Editing a nanobody against a toxin-antitoxin repressor

The target is the cytotoxic translational repressor of a toxin-antitoxin stability system from a Chloroflexota bacterium.

Target sequence: MKTPAWSEVEAFCRIDGWVEVDEGRSVDHRYYRLVLDDGAVLETRVSHSGKKTMSPGRWKAILRDQLRVSDSDFWACLRNKKPVERPSTPPDESETEQVPAWAAVVLSTRLKMSPAQIAALGRDQAIQLAREAWSKPPG

Starting nanobody, numbered sequentially rather than by an antibody scheme: EVQLVESGGGVVQPGGSLRLSCVASRIISSISAMAWYRQTPGNQRDWLATIYSDGLTYYADSVKGRFTVSRDNAKNTVYLQMNSLRPEDTALYYCRDGFRGYWGQGTLVTVSS

All structures and binding outcomes here are computational estimates, and none has been measured.

What happens if the first step combines I31V, Y58F, R96F and G101D? In the binder, I31 of CDR1 rests against target V19 and V21, and Y58 of CDR2 against target R14 and I15. In CDR3, R96 forms a salt bridge with target D37 and a hydrogen bond to the V35 backbone, while G101 grazes V35.

Result: The variant is a poorer predicted binder, with no reliable placement on the target, so the starting design remains the parent sequence. Phenylalanine cannot make arginine's polar contacts, which is a plausible cause, but the four edits cannot be separated.

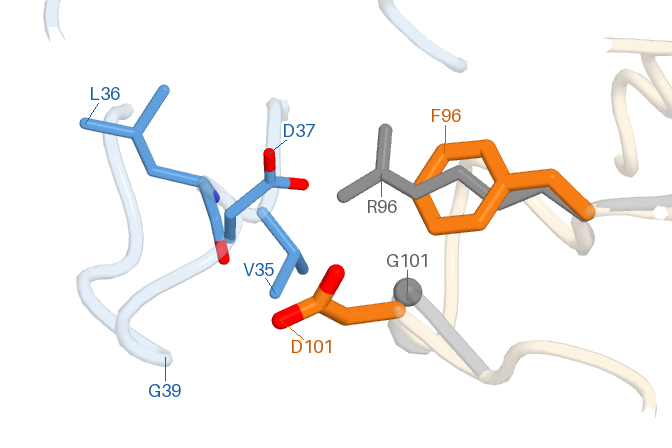
R96F and G101D overlaid on the parent pose near target V35, L36 and D37, with old side chains gray, new ones orange and target residues blue. In every panel, a dashed line is a polar contact in that particular model; the text goes by what most predictions agree on, which may be fewer bonds.

How does S32I fare alone? This CDR1 serine only brushes V19, in a loop of the target, and isoleucine is larger and hydrophobic.

Result: The edit is computed to be unfavorable and is dropped. The model finds no dependable pose, and the serine's faint contact does not explain why.

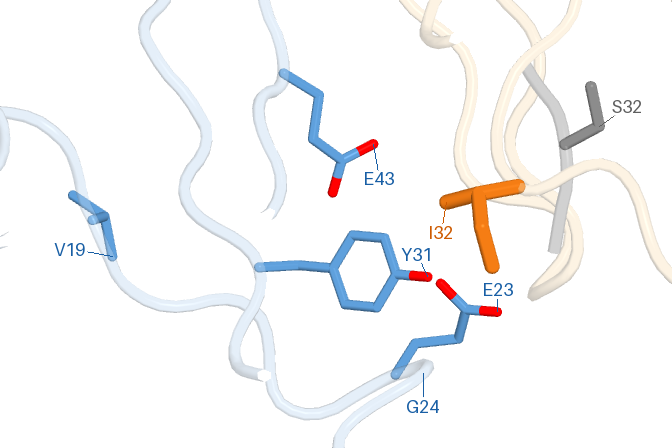
S32I with target V19, E23, G24, Y31 and E43.

Can CDR3 do without a side chain at position 99? Binder F99 lies against target V19 and hydrogen-bonds to target R33 through its own backbone. This step makes F99G.

Result: The modelled interface deteriorates and the pose becomes uncertain, so F99 stays. Glycine offers V19 no side chain and may also leave the loop too flexible.

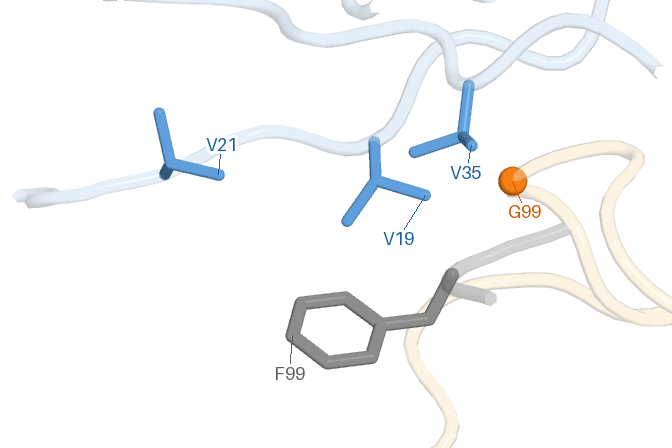
F99G with target V19, V21 and V35.

What does Y58Q do? The binder's tyrosine lies against R14 and I15 on a target helix, and glutamine replaces its ring with a flexible polar chain.

Result: Y58Q is predicted to impair binding, gives no trustworthy pose and is set aside. A flat ring probably covers I15 and the hydrocarbon stem of R14 better than an amide does.

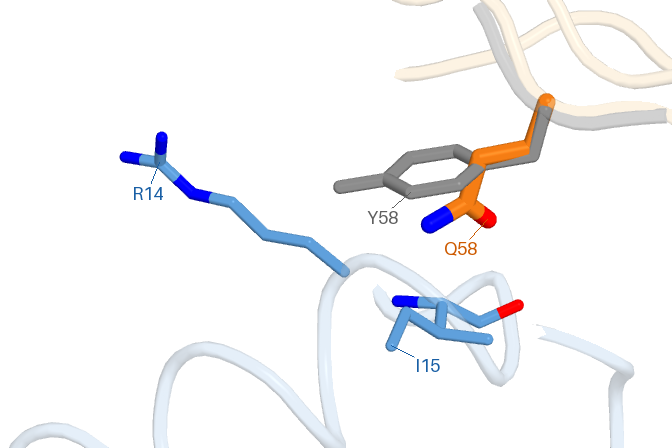
Y58Q overlaid on the parent pose beside target R14 and I15.

What if S32I, Y58F, G98N and F99Y are made together? Binder S32 and the CDR3 residue G98 both skim target V19. Y58 covers target R14 and I15, and F99 contacts target V19 and R33.

Result: This combination is a better predicted binder and becomes the parent sequence. F58 and Y99 keep their predecessors' contacts, I32 still only skims V19, and N98 reaches lightly to target G17, V19 and V35. No single edit can take the credit, although the tyrosine hydroxyl at 58 appears dispensable. S32I was unfavorable alone, so either its effect depends on its neighbors or the other edits outweigh it.

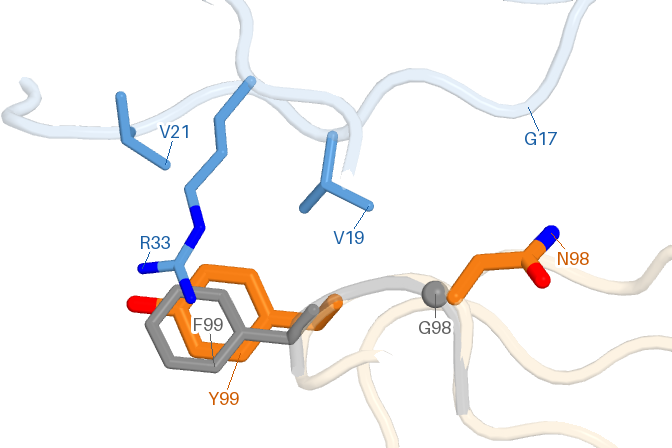
F99Y and G98N with target G17, V19, V21 and R33.

How does the new parent sequence respond to Y52W, L56Q, N98V and G101P? In CDR2, Y52 hydrogen-bonds to the backbone of target R14 and W18 and sits against R14 and G17, while L56 just reaches R14. Binder N98 has its light contacts with G17, V19 and V35, and G101 grazes V35.

Result: The modelled interface deteriorates sharply, no convincing pose remains, and all four edits are discarded. Tryptophan may be unable to reproduce the hydrogen bonds of Y52, but proline could equally distort CDR3.

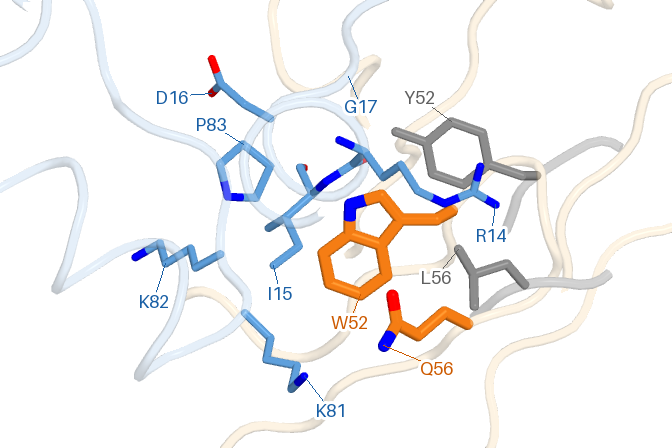
Y52W and L56Q with target R14 to G17 and K81 to P83.

Does the hydroxyl of binder Y52 matter? Y52F keeps the ring that lies against target R14 and G17 and removes only that group.

Result: The variant is a far poorer predicted binder, with no reliable pose, and is not kept. The hydroxyl is the side chain's only means of hydrogen bonding, so its links to the R14 and W18 backbone very likely help fix the binder in place.

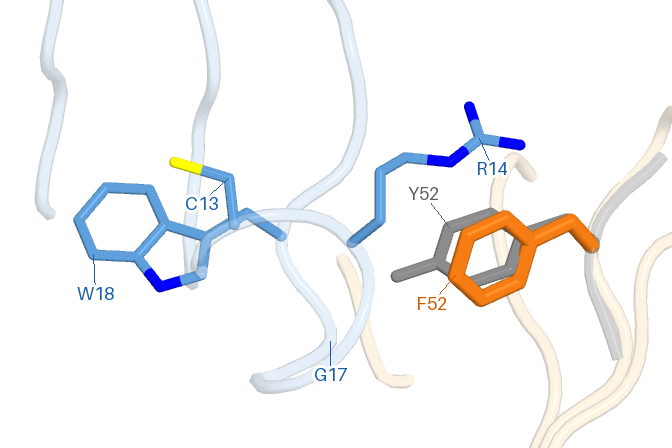
Y52F overlaid on the parent pose near target C13, R14, G17 and W18.

What about Y52I? This puts a branched hydrophobic side chain where the binder's tyrosine meets target R14, G17 and W18.

Result: The edit is computed to be strongly unfavorable, and Y52 stays. The model cannot settle on a pose, presumably because isoleucine has neither the reach nor a polar tip for the target backbone.

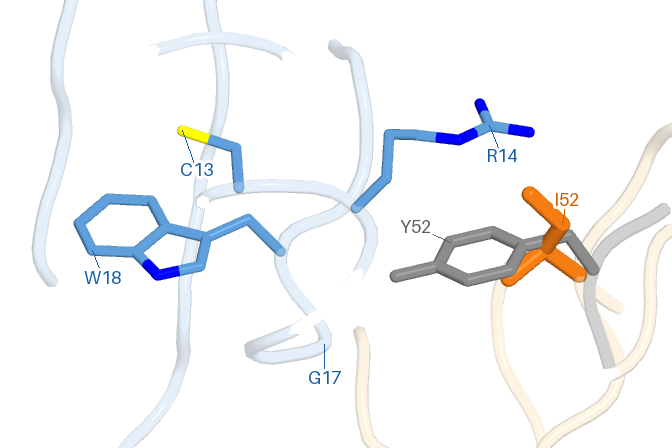
Y52I overlaid on the parent pose near target C13, R14, G17 and W18.

What follows from Y52Q, D54L, N98F and G101Y together? Besides the backbone hydrogen bonds made by Y52, this step involves the salt bridge from D54, in CDR2, to target R14. It also enlarges binder N98 and G101, which both lightly touch target V35.

Result: The set is predicted to impair binding severely, leaves no credible pose and is dropped. Glutamine can hydrogen-bond but is shorter than tyrosine, and leucine cannot pair with a charge. Either change, or crowding in CDR3, could be responsible.

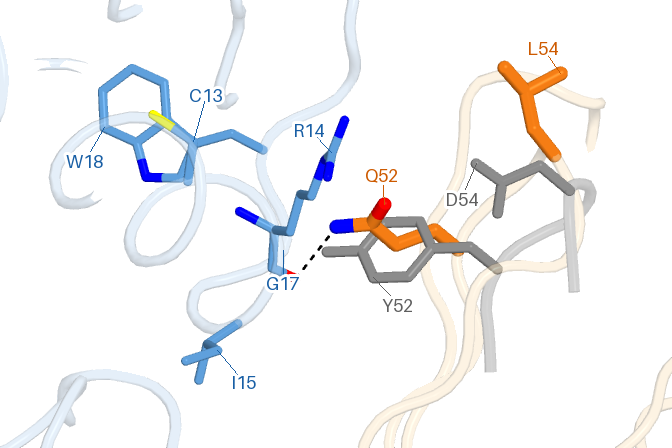
Y52Q and D54L with target C13, R14, I15, G17 and W18.

Binder L56 only just reaches target R14. What does the much larger side chain of L56W do there?

Result: The variant is a poorer predicted binder, so leucine remains. W56 does lie against R14, but hydrogen bonds disappear elsewhere, from binder Q44 to the target S88 backbone and from the binder Y99 backbone to target R33. The large ring may shift the whole binder, so that a local gain costs more at a distance.

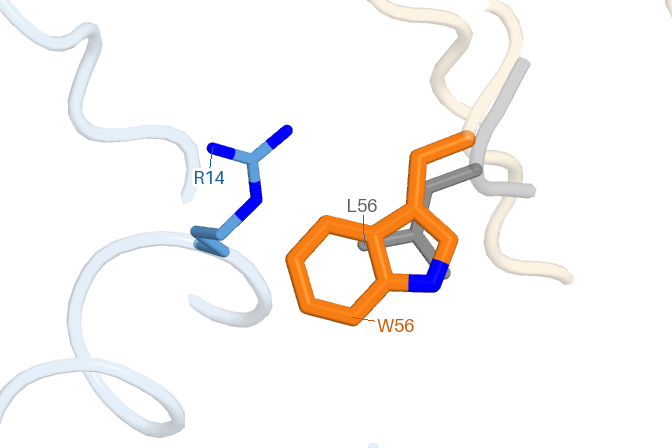
L56W beside target R14.

What happens when Y99A trims a CDR3 ring to a methyl group? Binder Y99 rests on target V19, and its backbone hydrogen-bonds to target R33.

Result: The modelled interface improves, and A99 enters the parent sequence. Alanine still contacts V19. The R33 bond goes, but binder N98 gains a hydrogen bond to the backbone of target G17. A small side chain may let the loop settle differently, without the floppiness that glycine probably brought to the starting design.

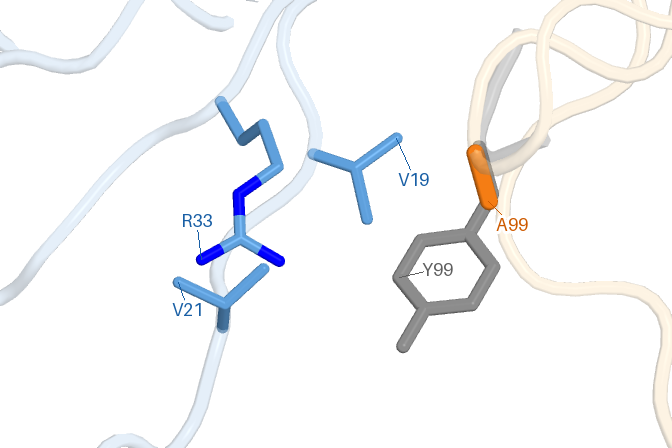
Y99A with target V19, V21 and R33.

How does Y52I behave in this altered parent sequence? Binder Y52 still bonds to the backbone of target R14 and W18 and lies against R14 and G17.

Result: It is again a much poorer predicted binder, lacks a dependable pose and is discarded. The new CDR3 contact apparently cannot make up for the tyrosine.

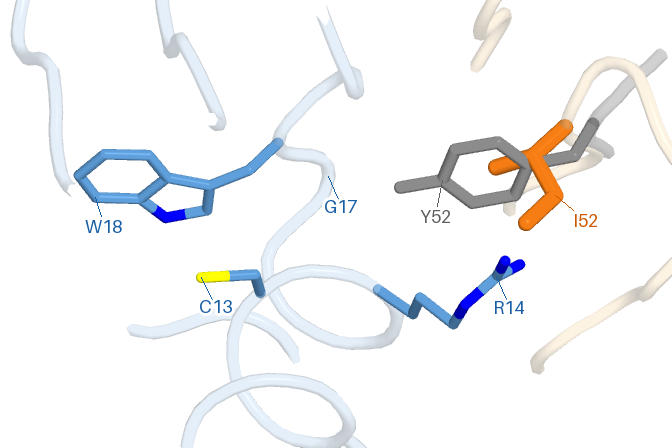
Y52I with target C13, R14, G17 and W18.

In the parent sequence, I32 of CDR1 now sits firmly against target V19. What does I32F make of that contact?

Result: The edit is computed to be unfavorable, and isoleucine is retained. F32 only brushes V19 despite being larger, which suggests that a branched side chain fits this spot better than a rigid ring.

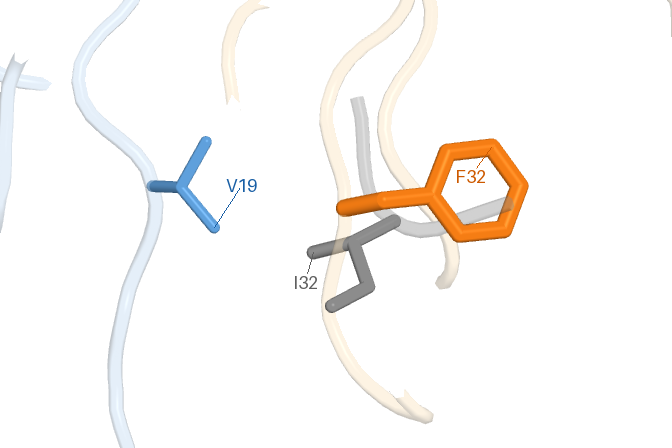
I32F beside target V19.

And how does Y52F fare alongside A99? Once more the edit takes the hydroxyl from the binder residue that bonds to the target R14 and W18 backbone.

Result: The modelled interface deteriorates greatly and the pose is unresolved, so Y52 stays. Seeing this in two backgrounds strengthens the inference that the ring alone is not enough.

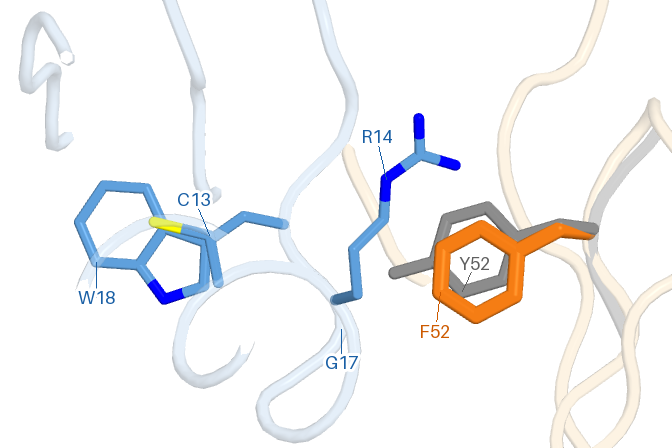
Y52F overlaid on the parent pose near target C13, R14, G17 and W18.

What comes of combining D54T, F58L, Y59E and G101P? In CDR2, D54 pairs with target R14, F58 covers R14 and I15, and Y59 grazes target K81. In CDR3, G101 grazes target V35.

Result: These edits are predicted to impair binding heavily, and none is carried forward. With no reliable pose, there is no telling whether E59 reaches the lysine. Losing both a charge and a ring around R14 is a plausible cause, though the proline may contribute too.

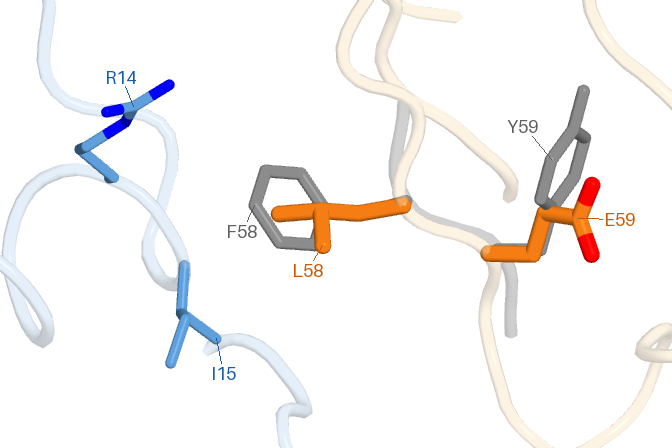
F58L and Y59E with target R14 and I15.

Binder R100, in CDR3, makes only glancing contact with V35 on a target strand. What is the effect of R100F?

Result: R100F is predicted to improve binding and joins the parent sequence. F100 touches V35 just as lightly, so the contacts do not explain the gain. An uncharged side chain may suit the valine's surroundings, or it may help shape the loop.

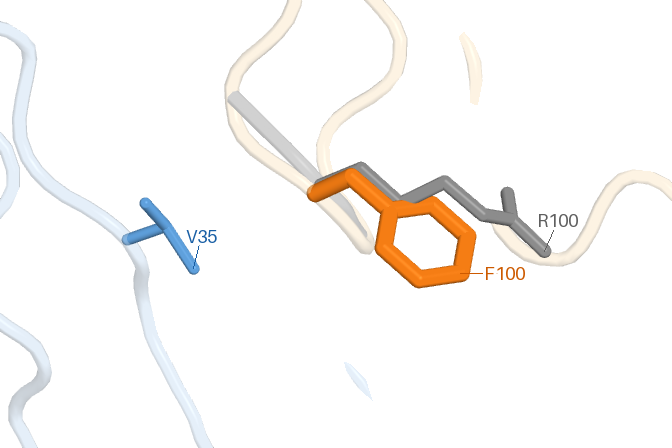
R100F beside target V35.

Binder L56 now lies squarely against target R14. How does L56F compare?

Result: The variant is a far poorer predicted binder and is set aside. F56 makes only slight contact with R14. Taken with the tryptophan result, this suggests that aromatic bulk fits here less well than leucine, although the local change hardly accounts for so large a drop.

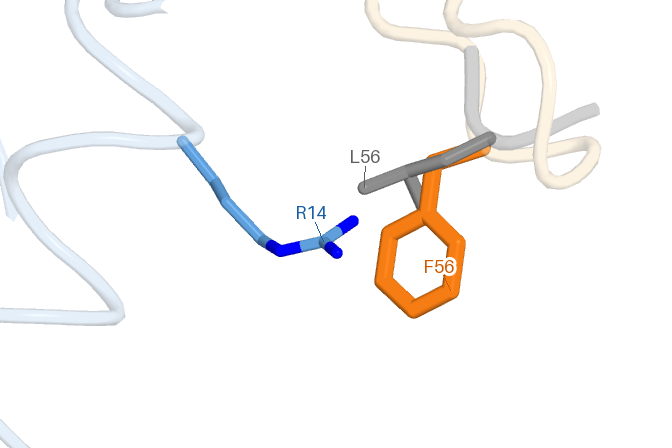
L56F beside target R14.

What does A99D do? It places a negative charge where the binder's alanine rests on target V19, with target R33 nearby.

Result: The edit is computed to be about neutral, and the parent sequence keeps A99. D99 gives up the V19 contact and makes a backbone hydrogen bond to R33, with no salt bridge. The two changes may roughly cancel.

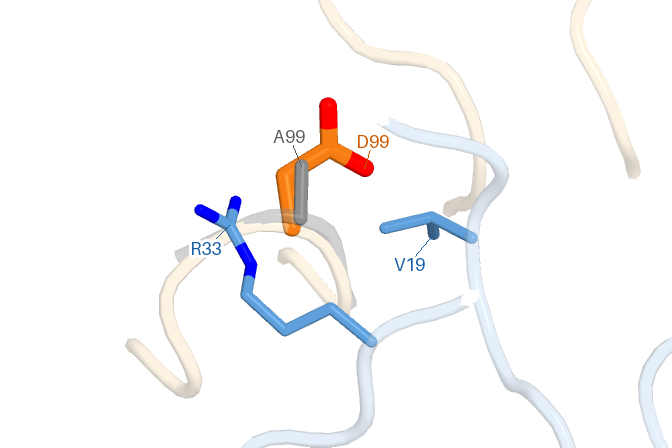
A99D with target V19 and R33.

The best design overall therefore carries S32I, Y58F, G98N, F99A and R100F. It is a far better predicted binder than the starting nanobody, though its modelled interface is only moderately confident.

Final sequence: EVQLVESGGGVVQPGGSLRLSCVASRIISSIIAMAWYRQTPGNQRDWLATIYSDGLTFYADSVKGRFTVSRDNAKNTVYLQMNSLRPEDTALYYCRDNAFGYWGQGTLVTVSS

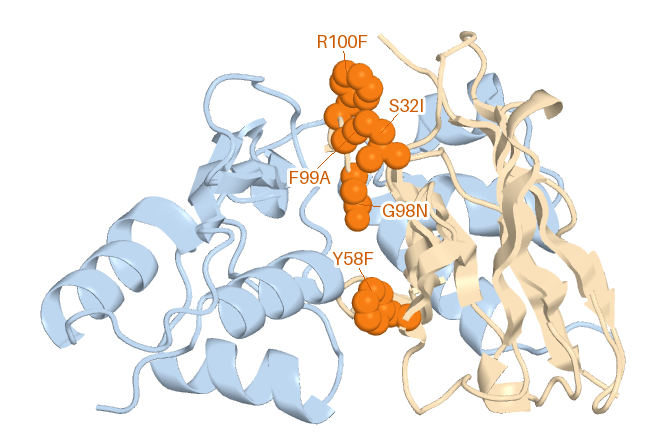
The whole final complex, with the target pale blue, the binder pale orange and the side chains that differ from the start as orange spheres.

So what does this target want from a binder? Above all, the predictions favor a well-fitted CDR2 around target R14. Tyrosine at 52 has the strongest support, probably because its hydroxyl reaches the backbone of R14 and W18. Beside it, the models favor leucine at 56 and an aromatic ring at 58 over R14 and I15. Aspartate at 54 supplies a salt bridge, though it was only ever changed along with other residues.

Around target V19, the predictions favor modest side chains: isoleucine over phenylalanine at binder position 32, and alanine over tyrosine at 99, where aspartate does about as well. Binder N98 adds a hydrogen bond to the G17 backbone, and phenylalanine is preferred to arginine at 100. Binder R96 links to target V35 and D37, but its contribution was never isolated.

The framework also carries part of the modelled interface. Binder T40, P41, T90, L92 and L108 gather around target W134, with some extending to W102, V105, T109 or R110. Binder W47 rests on target K82 and P83, W103 hydrogen-bonds to D37, and T110 lies against P138, while binder D46 sits close to the like charge of target E85. None of these positions was edited, so their preferences are untested.

The predictions argue against replacing Y52, even with phenylalanine, and against aromatic rings at 56, phenylalanine at 32, glutamine at 58 and glycine at 99. At this site they favor well-placed hydrogen bonds and a close fit over added bulk.